# Mutating a minibinder against endoribonuclease YbeY

The starting design is an 80-residue minibinder that lays two helices against endoribonuclease YbeY from Moraxellaceae. Every structure and effect on binding described here comes from a computer model's assessment of the interface, and none was measured.

Target sequence: MTISLYIDHHPDIDGTVYDEATLTKVAHHAINVMTDKLKNGLEFSYFDNVEDYWQKNKTLDIYITNTTEGRQLNLDARGKDYATNILSYPSELPSDVLDLMDDIPLGELIICHEVLVREANEQDKQFEDHLYHLLVHGILHLLGFDHEISDADADEMEGFEIEILQGLGISNPYL

Starting design: GPLTPAERIARAKLVDRLFKEAVDELLQAVKNGKVDMTREEAGDAFQDIYNLRRALLRNPGADSRAAFEALMSKIRRNMR

Co-folded model of the target and the binder:
Amino acid sequence: MTISLYIDHHPDIDGTVYDEATLTKVAHHAINVMTDKLKNGLEFSYFDNVEDYWQKNKTLDIYITNTTEGRQLNLDARGKDYATNILSYPSELPSDVLDLMDDIPLGELIICHEVLVREANEQDKQFEDHLYHLLVHGILHLLGFDHEISDADADEMEGFEIEILQGLGISNPYL
Amino acid sequence: GPLTPAERIARAKLVDRLFKEAVDELLQAVKNGKVDMTREEAGDAFQDIYNLRRALLRNPGADSRAAFEALMSKIRRNMR
């Protein structure tokens, strides 16, 4: 399965730390792991009738923002007046529409750069490892997984994250 | 004046409603054979509708109704 990333950033952000080739490898691995789970009976809440279109190329929009804009976007999205690390906007296109499209938009991830830097430092992690974890986390949200519904749902989602990250050589972020 | 939190949420809900209406209108026209479009052109139109939703959610100052009406007016030129 293939995925194309479209990465843009606020002018205040040095976007060179968001290497498209590397992030595409991360996203590609995440989609491949999750596609294998679809074949074994897992369902994605945002994508039904997947046999009609899931073989097509996926697209993922990523926007990297600063704290000022990130605060406003989180206020608009969730009513919370602080910058969060990542916001996810699922595409929410019905399967009949996806069947007509050449590429399957998963949605958009909005990442606040300064929050990632702070969290990586606070958690004593390499920035790149934290970034890849949040990208995988965001992709799972765009498929319809949510860690805030129940303990069982949280365990399921974290299990997928751990598996995907291990395949990338990244230690379990939940230890 | 600046929008209240309730007004911001209401704008986001309006954008999502306009998006769903645009998607449904084009999809029904395609299903009913009422478009003068190739399959690729129809797919591109759905992509444009998705891209507009994305842009409007990031720009709360934009007139969402006017933006969707302009896009749909263009798309409707290829409906019968």
């Amino acid at each position: 399965m293939t995925i194309s990333l479209y990465i843009d950033h606020h002018p205040d952000i040095d976007g060179t730390v968001y290497d498209e080739a590397t992030l595409t490898k991360v996203a590609h691995h995440a989609i491949n792991v999750m596609t294998d789970k679809l074949k074994n009976g897992l369902e994605f809440s945002y994508f039904d009738n997947v046999e009609d279109y899931w073989q097509k190329n996926k697209t993922l929009d990523i926007y990297i923002t600063n704290t000022t804009e990130g605060r406003q976007l989180n206020l608009d999205a969730r009513g919370k007046d602080y910058a969060t690390n990542i916001l996810s906007y699922p595409s929410e296109l019905p399967s009949d529409v996806l069947d007509l499209m050449d590429d399957i938009p998963l949605g958009e991830l909005i990442i606040c750069h300064e929050v990632l830097v702070r969290e990586a430092n606070e958690q004593d992690k390499q920035f790149e490892d934290h970034l890849y974890h949040l990208l995988v986390h965001g992709i799972l949200h765009l498929l319809g997984f949510d860690h805030e519904i129940s303990d069982a749902d949280a365990d399921e989602m974290e299990g997928f994250e751990i598996e995907i990250l291990q395949g990338l050589g990244i230690s379990n972020p939940y230890l | 004046g600046p929008l209240t939190p309730a007004e911001r949420i209401a704008r986001a809900k309006l954008v999502d409603r306009l998006f769903k209406e645009a998607v449904d209108e084009l999809l029904q026209a395609v299903k009913n054979g009422k478009v003068d479009m190739t399959r690729e052109e129809a797919g591109d139109a759905f992509q444009d509708i998705y891209n507009l939703r994305r842009a409007l959610l990031r720009n709360p100052g934009a007139d969402s109704r006017a933006a969707f009406e302009a896009l749909m007016s263009k798309i409707r030129r290829n409906m019968r």

On the binder's first helix, Arg8 meets the target's Leu75 and Asp76, while Phe19, Val23, Leu27 and Lys31 follow the target from Leu93 to Val97. On the second helix, Phe46 rests against the target's Val97, Leu100 and Met101, and Tyr50 against its Ser91 and Pro105. The binder's Arg39, Arg54 and Arg58 form salt bridges with the target's Asp99, Asp61 and Glu108, respectively. This design is the first lead, and each variant is made from and compared with the current lead.

## 1. Position 40

What happens with leucine in place of Glu40, on the binder's second helix?

Result: Predicted binding is essentially unchanged. Glu40 sits near the like charge of the target's Asp102, which leucine only grazes, and the binder's Arg54 gains a salt bridge to the target's Glu108. Removing the apparent repulsion brings no clear benefit, so Glu40 stays.

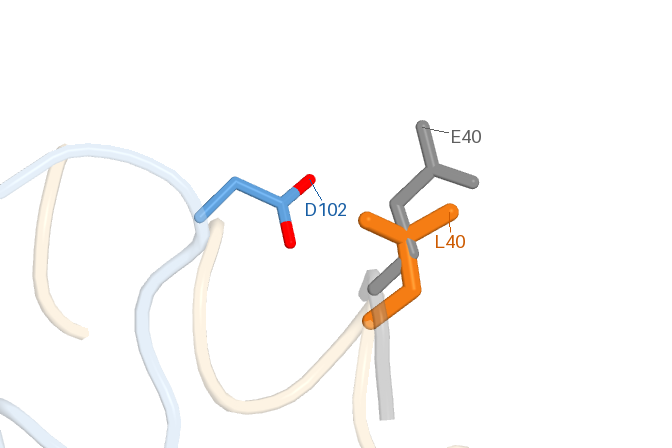
Leucine (new, orange) in place of Glu40 (old, gray), with the target's Asp102 (blue). Here and below, any dashes link polar atoms that lie close in one sampled model; the text follows the consensus of the predictions, so the two can differ.

## 2. Positions 58 and 60

How does the binder fare with phenylalanine in place of Arg58 and arginine in place of the loop residue Pro60?

Result: The predicted effect is neutral, and neither mutation is kept. Phenylalanine preserves contact with the target's Tyr63 and Ile110 but gives up the salt bridge to Glu108. Where proline hardly reaches the target's Asp76, Arg60 pairs with that acid and hydrogen-bonds to Gln72. The loss and gain may cancel.

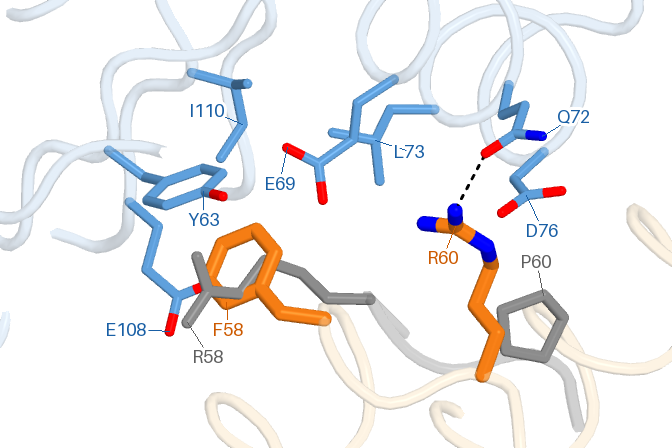
Phenylalanine in place of Arg58 and arginine in place of Pro60, with the target's Tyr63, Gln72, Asp76, Glu108 and Ile110.

## 3. Position 8

What does tryptophan in place of Arg8 do on the first helix?

Result: The modelled interface holds steady, and Arg8 remains. Tryptophan loses the target's Leu75 and the salt bridge to Asp76, but lies against Gln72 and Asp76. The binder's Arg53 also gains a hydrogen bond to the backbone of the target's Ser91. These contacts may make up for the missing charge pair.

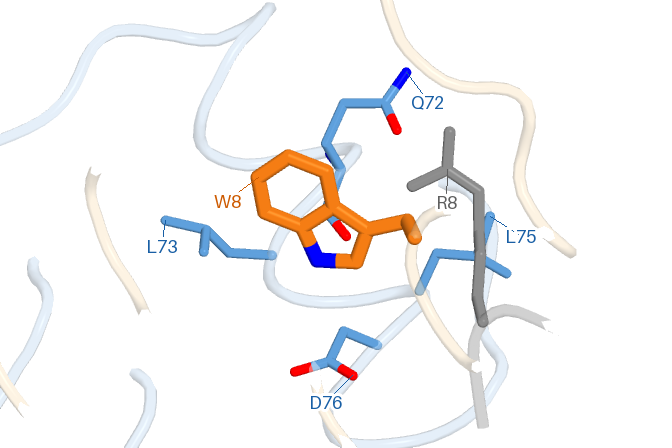
Tryptophan in place of Arg8, with the target's Gln72, Leu75 and Asp76.

## 4. Positions 31 and 46

What follows from arginine in place of Lys31 together with leucine in place of Phe46?

Result: Predicted binding is reduced, so the current lead stands. Arg31 keeps the salt bridge to the target's Asp96, and Leu46 still meets its Val97, Leu100 and Met101. Farther away, the binder's Arg58 loses its hold on the target's Tyr63 and Glu108. Leucine may fill the hydrophobic patch less fully than a ring, but neither mutation is tested alone.

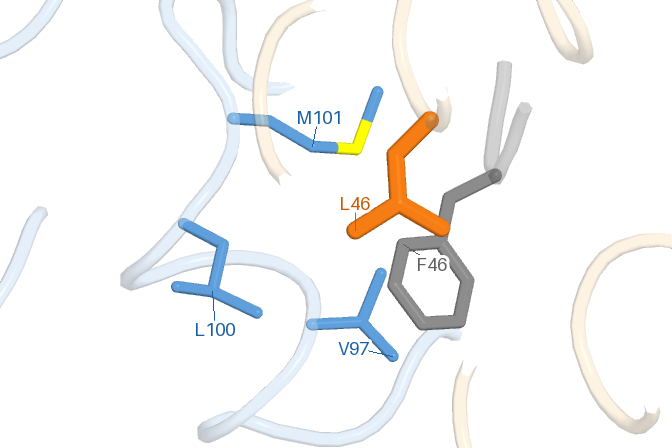
Leucine in place of Phe46, with the target's Val97, Leu100 and Met101.

## 5. Position 50

How does the complex respond to proline in place of the binder's Tyr50?

Result: The mutation is predicted to destabilize the complex severely and is dropped. Tyrosine's contacts with the target's Ser91 and Pro105 give way to contact with Leu93. Proline removes the large ring and lacks the backbone amide hydrogen that a helix uses, and either could contribute.

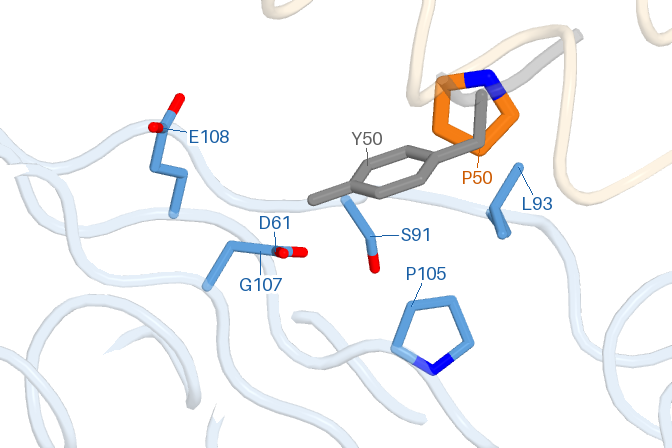
Proline in place of Tyr50, with the target's Ser91, Leu93 and Pro105.

## 6. Positions 46 and 50

What about leucine in place of both Phe46 and Tyr50?

Result: The predicted effect is strongly negative, and both rings stay. In the current lead they cover the target's Ser91, Val97, Leu100, Met101 and Pro105, whereas this variant cannot be placed reliably on the target. Leucine suits helices, so lost aromatic surface seems a likelier cause than a disturbed backbone.

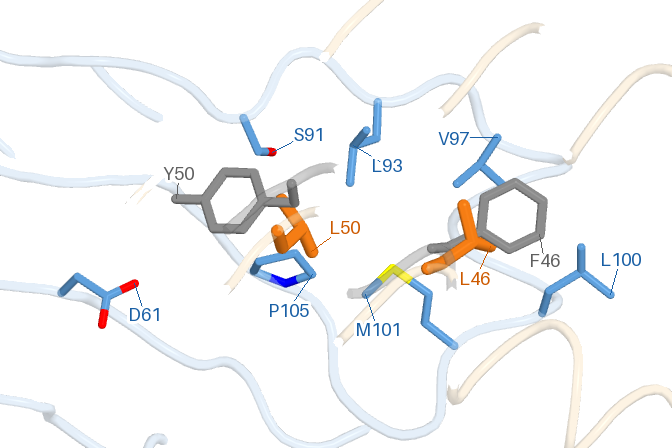
Leucine in place of Phe46 and Tyr50, with the target's Ser91, Val97, Leu100, Met101 and Pro105.

## 7. Position 27

What comes of arginine in place of Leu27, on the first helix?

Result: Predicted binding is improved, and this variant becomes the current lead. Arginine retains leucine's contacts with the target's Asp96 and Val97, reaches Pro94 and adds a salt bridge to Asp96. The binder's Arg8 also picks up the target's Gln72. A long chain with a charged tip plausibly suits this spot, where hydrophobic surface borders an acid.

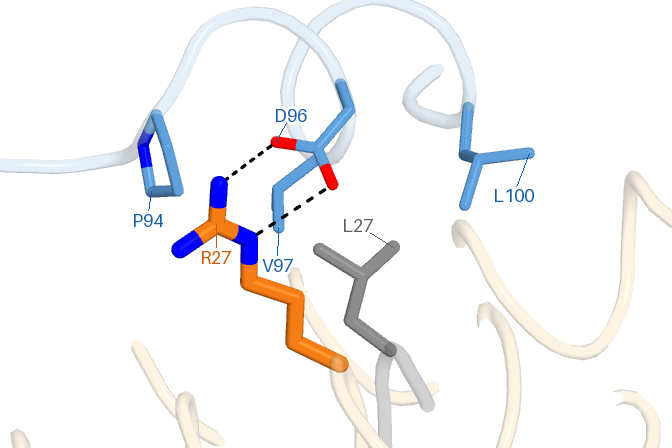
Arginine in place of Leu27, with the target's Pro94, Asp96 and Val97.

## 8. Positions 27 and 46

What is the effect of valine in place of Arg27 and tyrosine in place of Phe46?

Result: The modelled interface deteriorates, and the variant is set aside. Valine loses the target's Pro94 and Asp96 and only brushes Val97, while Tyr46 keeps phenylalanine's partners. The binder also shifts, bringing its Pro5 and Arg8 to the target's Glu69 and parting its Lys20 from the target's Glu92. Valine's short reach may matter, but tyrosine's added hydroxyl could also contribute.

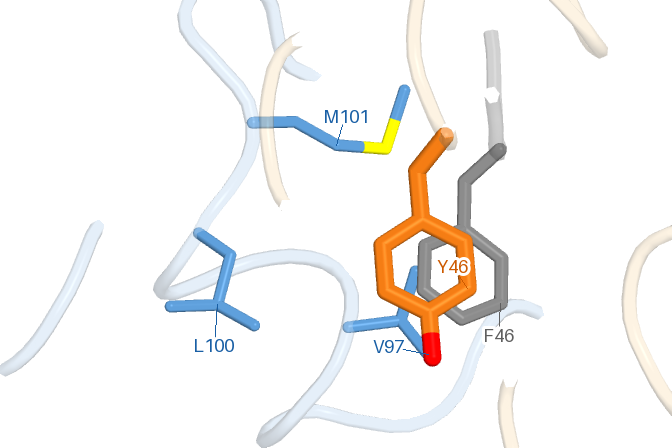
Tyrosine in place of Phe46, with the target's Val97, Leu100 and Met101.

## 9. Positions 5 and 60

How does the binder do with lysine in place of Pro5 and leucine in place of Pro60?

Result: The pair is predicted to stabilize the complex, and both join Arg27 in the current lead. Lys5 keeps proline's contact with the target's Leu75 and adds a salt bridge to Asp81. Leu60 settles against the target's Asp76, whereas Pro60 has no consistent partner. The binder's Arg54 also trades simple contact with the target's Glu108 for a salt bridge. Either mutation, or both, could supply the gain.

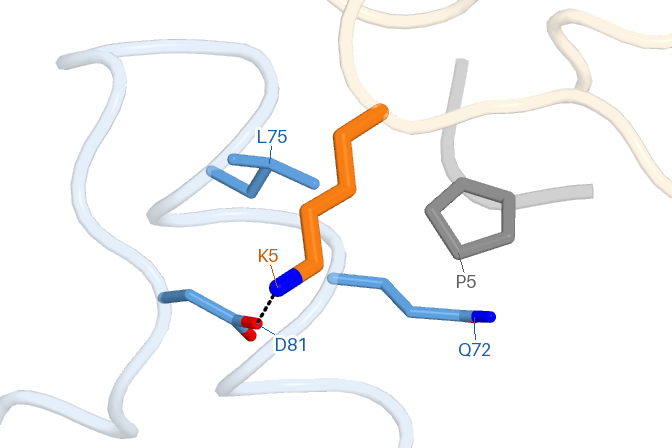
Lysine in place of Pro5, with the target's Gln72, Leu75 and Asp81.

## 10. Positions 50 and 60

What happens with asparagine in place of Tyr50 and isoleucine in place of Leu60?

Result: The predicted effect is negative, so neither is kept. In the current lead, Tyr50 hydrogen-bonds to the target's Asp61 and Gly107 backbone, besides resting on Ser91 and Pro105. Asparagine loses those bonds and merely skims the surface. Residue 60 moves from the target's Asp76 to Gln72, and the binder's Lys5 and Arg8 lose their salt bridges, so the cost may be shared.

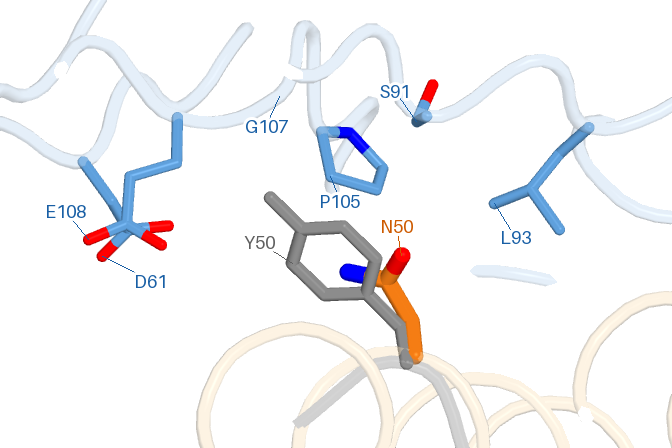
Asparagine in place of Tyr50, with the target's Asp61, Ser91, Pro105 and Gly107.

## 11. Position 50

What does threonine in place of Tyr50 do by itself?

Result: Predicted binding is reduced, and tyrosine stays. Threonine makes only a glancing contact with the target's Leu93, giving up Asp61, Ser91, Pro105 and Gly107. The binder's Arg54 also loses its salt bridge to the target's Glu108. A hydroxyl on a short side chain apparently cannot replace one held out by a ring.

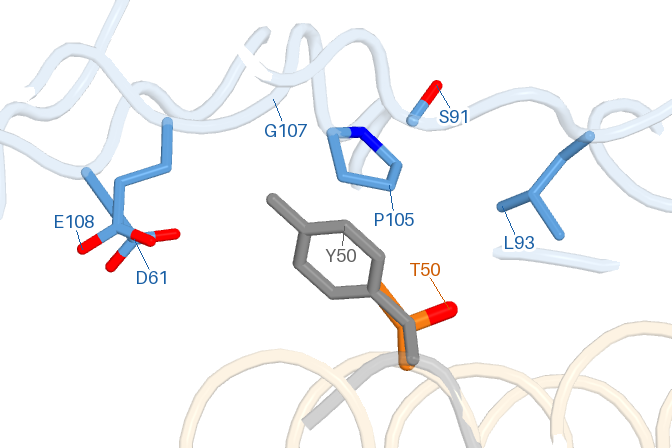
Threonine in place of Tyr50, with the target's Asp61, Ser91, Leu93, Pro105 and Gly107.

## 12. Positions 8 and 54

What follows from histidine in place of Arg8 and alanine in place of Arg54?

Result: Predicted binding is about the same, and the current lead stands. Histidine exchanges the salt bridge to the target's Asp76 for a hydrogen bond to Gln72, while alanine forfeits those to Asp61 and Glu108. New links may compensate: the binder's Arg53 bonds to the backbone of the target's Tyr89, and the binder's Arg58 pairs with the target's Asp8.

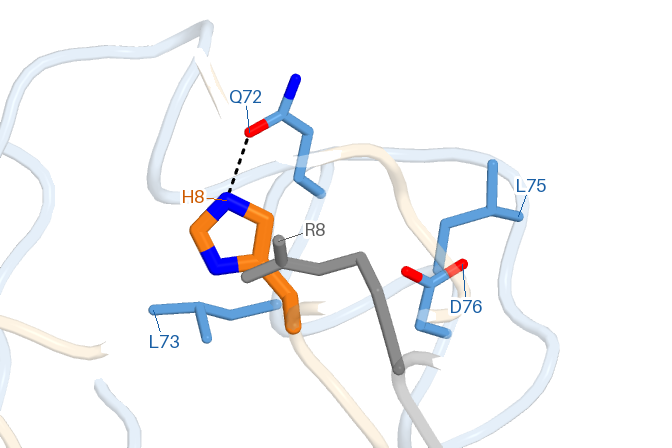
Histidine in place of Arg8, with the target's Gln72 and Asp76.

## 13. Positions 43 and 58

How does the complex respond to tyrosine in place of Gly43 and leucine in place of Arg58, both on the binder's second helix?

Result: The modelled interface deteriorates sharply, and the variant is discarded. No dependable arrangement emerges, so its contacts are unknown. Gly43 lightly contacts the target's Leu100 and Met101, where a bulky ring may not fit, and leucine cannot reproduce Arg58's salt bridge to the target's Glu108. Losing that bridge is tolerated in variant 2, which casts suspicion on Tyr43 without isolating it.

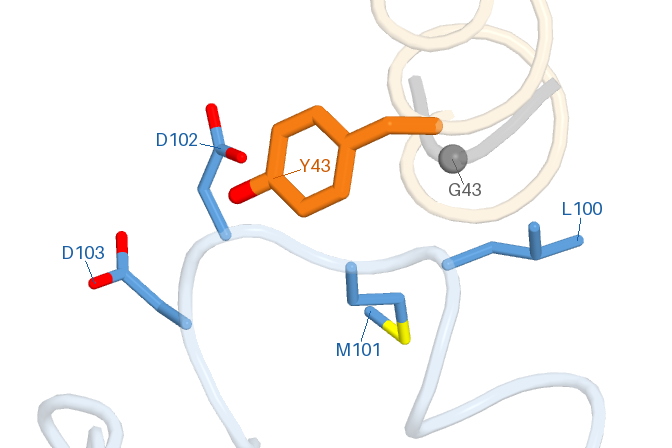
Tyrosine in place of Gly43, with the target's Leu100, Met101 and Asp102.

## 14. Positions 46 and 53

What about tyrosine in place of Phe46 alongside glutamine in place of Arg53?

Result: The predicted effect is neutral, and neither is adopted. Tyr46 holds the target's Val97 and Met101 but lets go of Leu100. Glutamine finds no lasting partner, losing arginine's salt bridge to the target's Glu92 and its hydrogen bonds to the Pro90 and Ser91 backbone. The contacts do not explain why this costs so little. Tolerance of Tyr46 here hints that Val27 is the problem in variant 8.

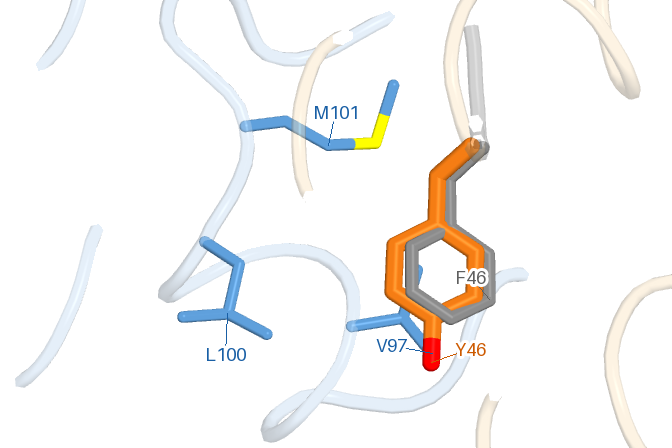
Tyrosine in place of Phe46, with the target's Val97, Leu100 and Met101.

## 15. Positions 5 and 50

What comes of histidine in place of Lys5 and lysine in place of Tyr50?

Result: Predicted binding is greatly reduced, so the current lead stays. Lys50 touches the target's Met101 and Pro105 but lacks tyrosine's hydrogen bonds. The binder shifts, taking residue 5 from the target's Leu75 and Asp81 to its His10, Thr68 and Glu69. The outcome fits the other replacements of Tyr50, although His5 may contribute.

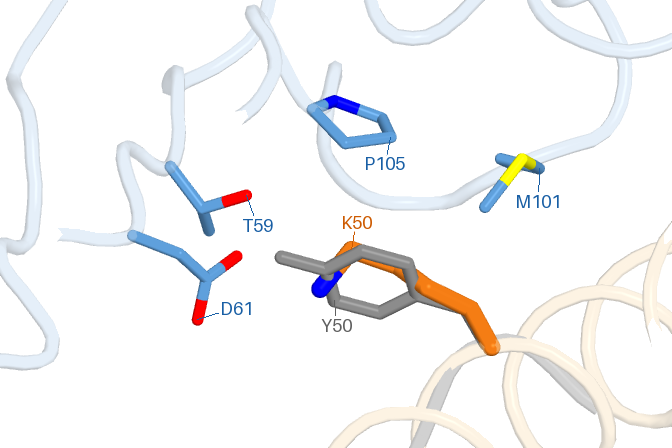
Lysine in place of Tyr50, with the old binder overlaid on the new pose and the target's Asp61, Met101 and Pro105 drawn.

## 16. Positions 19 and 46

How does the binder fare with leucine in place of both Phe19 and Phe46?

Result: The pair is predicted to destabilize the complex greatly and is dropped. In the current lead, Phe19 covers the target's Leu93, and Phe46 its Val97, Leu100 and Met101. With leucines, the binder's placement becomes uncertain. Smaller side chains may leave this hydrophobic stretch poorly covered, though each mutation's share is unknown.

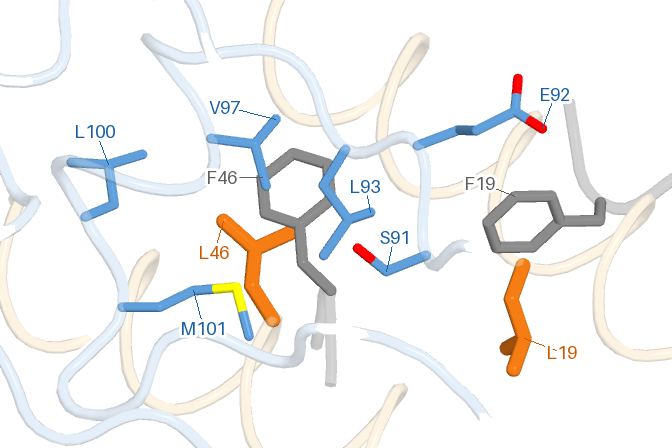
Leucine in place of Phe19 and Phe46, with the target's Leu93, Val97, Leu100 and Met101.

## 17. Position 27

What does leucine in place of Arg27, restoring the starting residue, do now?

Result: Predicted binding is practically unchanged, and Arg27 is retained. Leucine still touches the target's Asp96 and Val97 but loses Pro94 and the salt bridge, while the binder's Lys31 gains contact with Asp96. Arginine's advantage in variant 7 therefore seems to depend on the rest of the design.

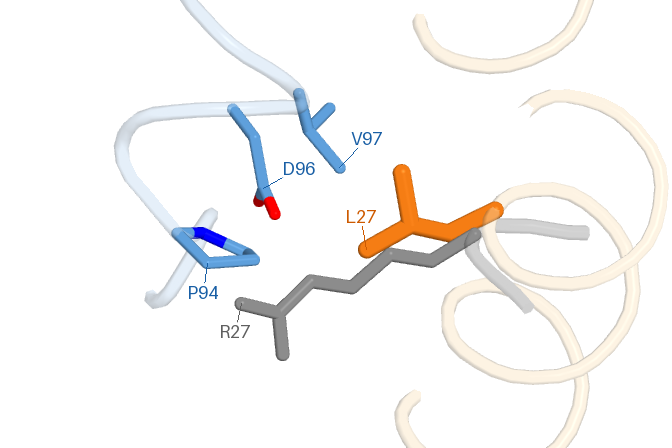
Leucine in place of Arg27, with the target's Pro94, Asp96 and Val97.

## What this target wants from a binder

The best design overall is variant 9, with lysine in place of Pro5, arginine in place of Leu27 and leucine in place of Pro60. Its predicted binding is improved over the start, and its interface is modelled with confidence.

Final design: GPLTKAERIARAKLVDRLFKEAVDELRQAVKNGKVDMTREEAGDAFQDIYNLRRALLRNLGADSRAAFEALMSKIRRNMR

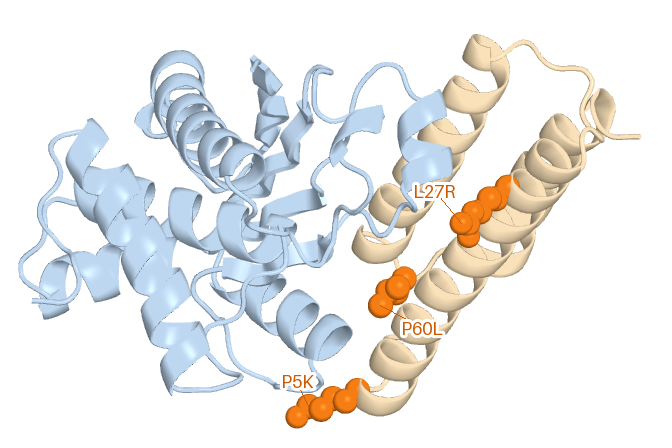
The final complex, with the target in pale blue, the binder in pale orange and the side chains that differ from the start as orange spheres.

Above all, the predictions favor aromatic side chains at the heart of the interface. The binder's Tyr50 combines a ring against the target's Ser91 and Pro105 with hydrogen bonds to Asp61 and Gly107, and every variant lacking it has reduced predicted binding. Phenylalanine, or possibly tyrosine, at position 46 suits the target's Val97, Leu100 and Met101 patch, with the binder's Phe19 covering the target's Leu93, although this evidence comes only from paired mutations.

Around those rings, the predictions favor positive side chains facing acids: Arg27 at the target's Asp96 and, as a pair, Lys5 at its Asp81 with the hydrophobic Leu60 beside its Asp76. Individual salt bridges appear negotiable, since arginine at binder positions 8, 27, 53, 54 and 58 is in each case replaced in a neutral variant.

The predictions argue against proline, short polar residues, leucine or lysine at position 50. With less certainty, they also disfavor leucine at 19 or 46, valine at 27 and a bulky side chain at 43.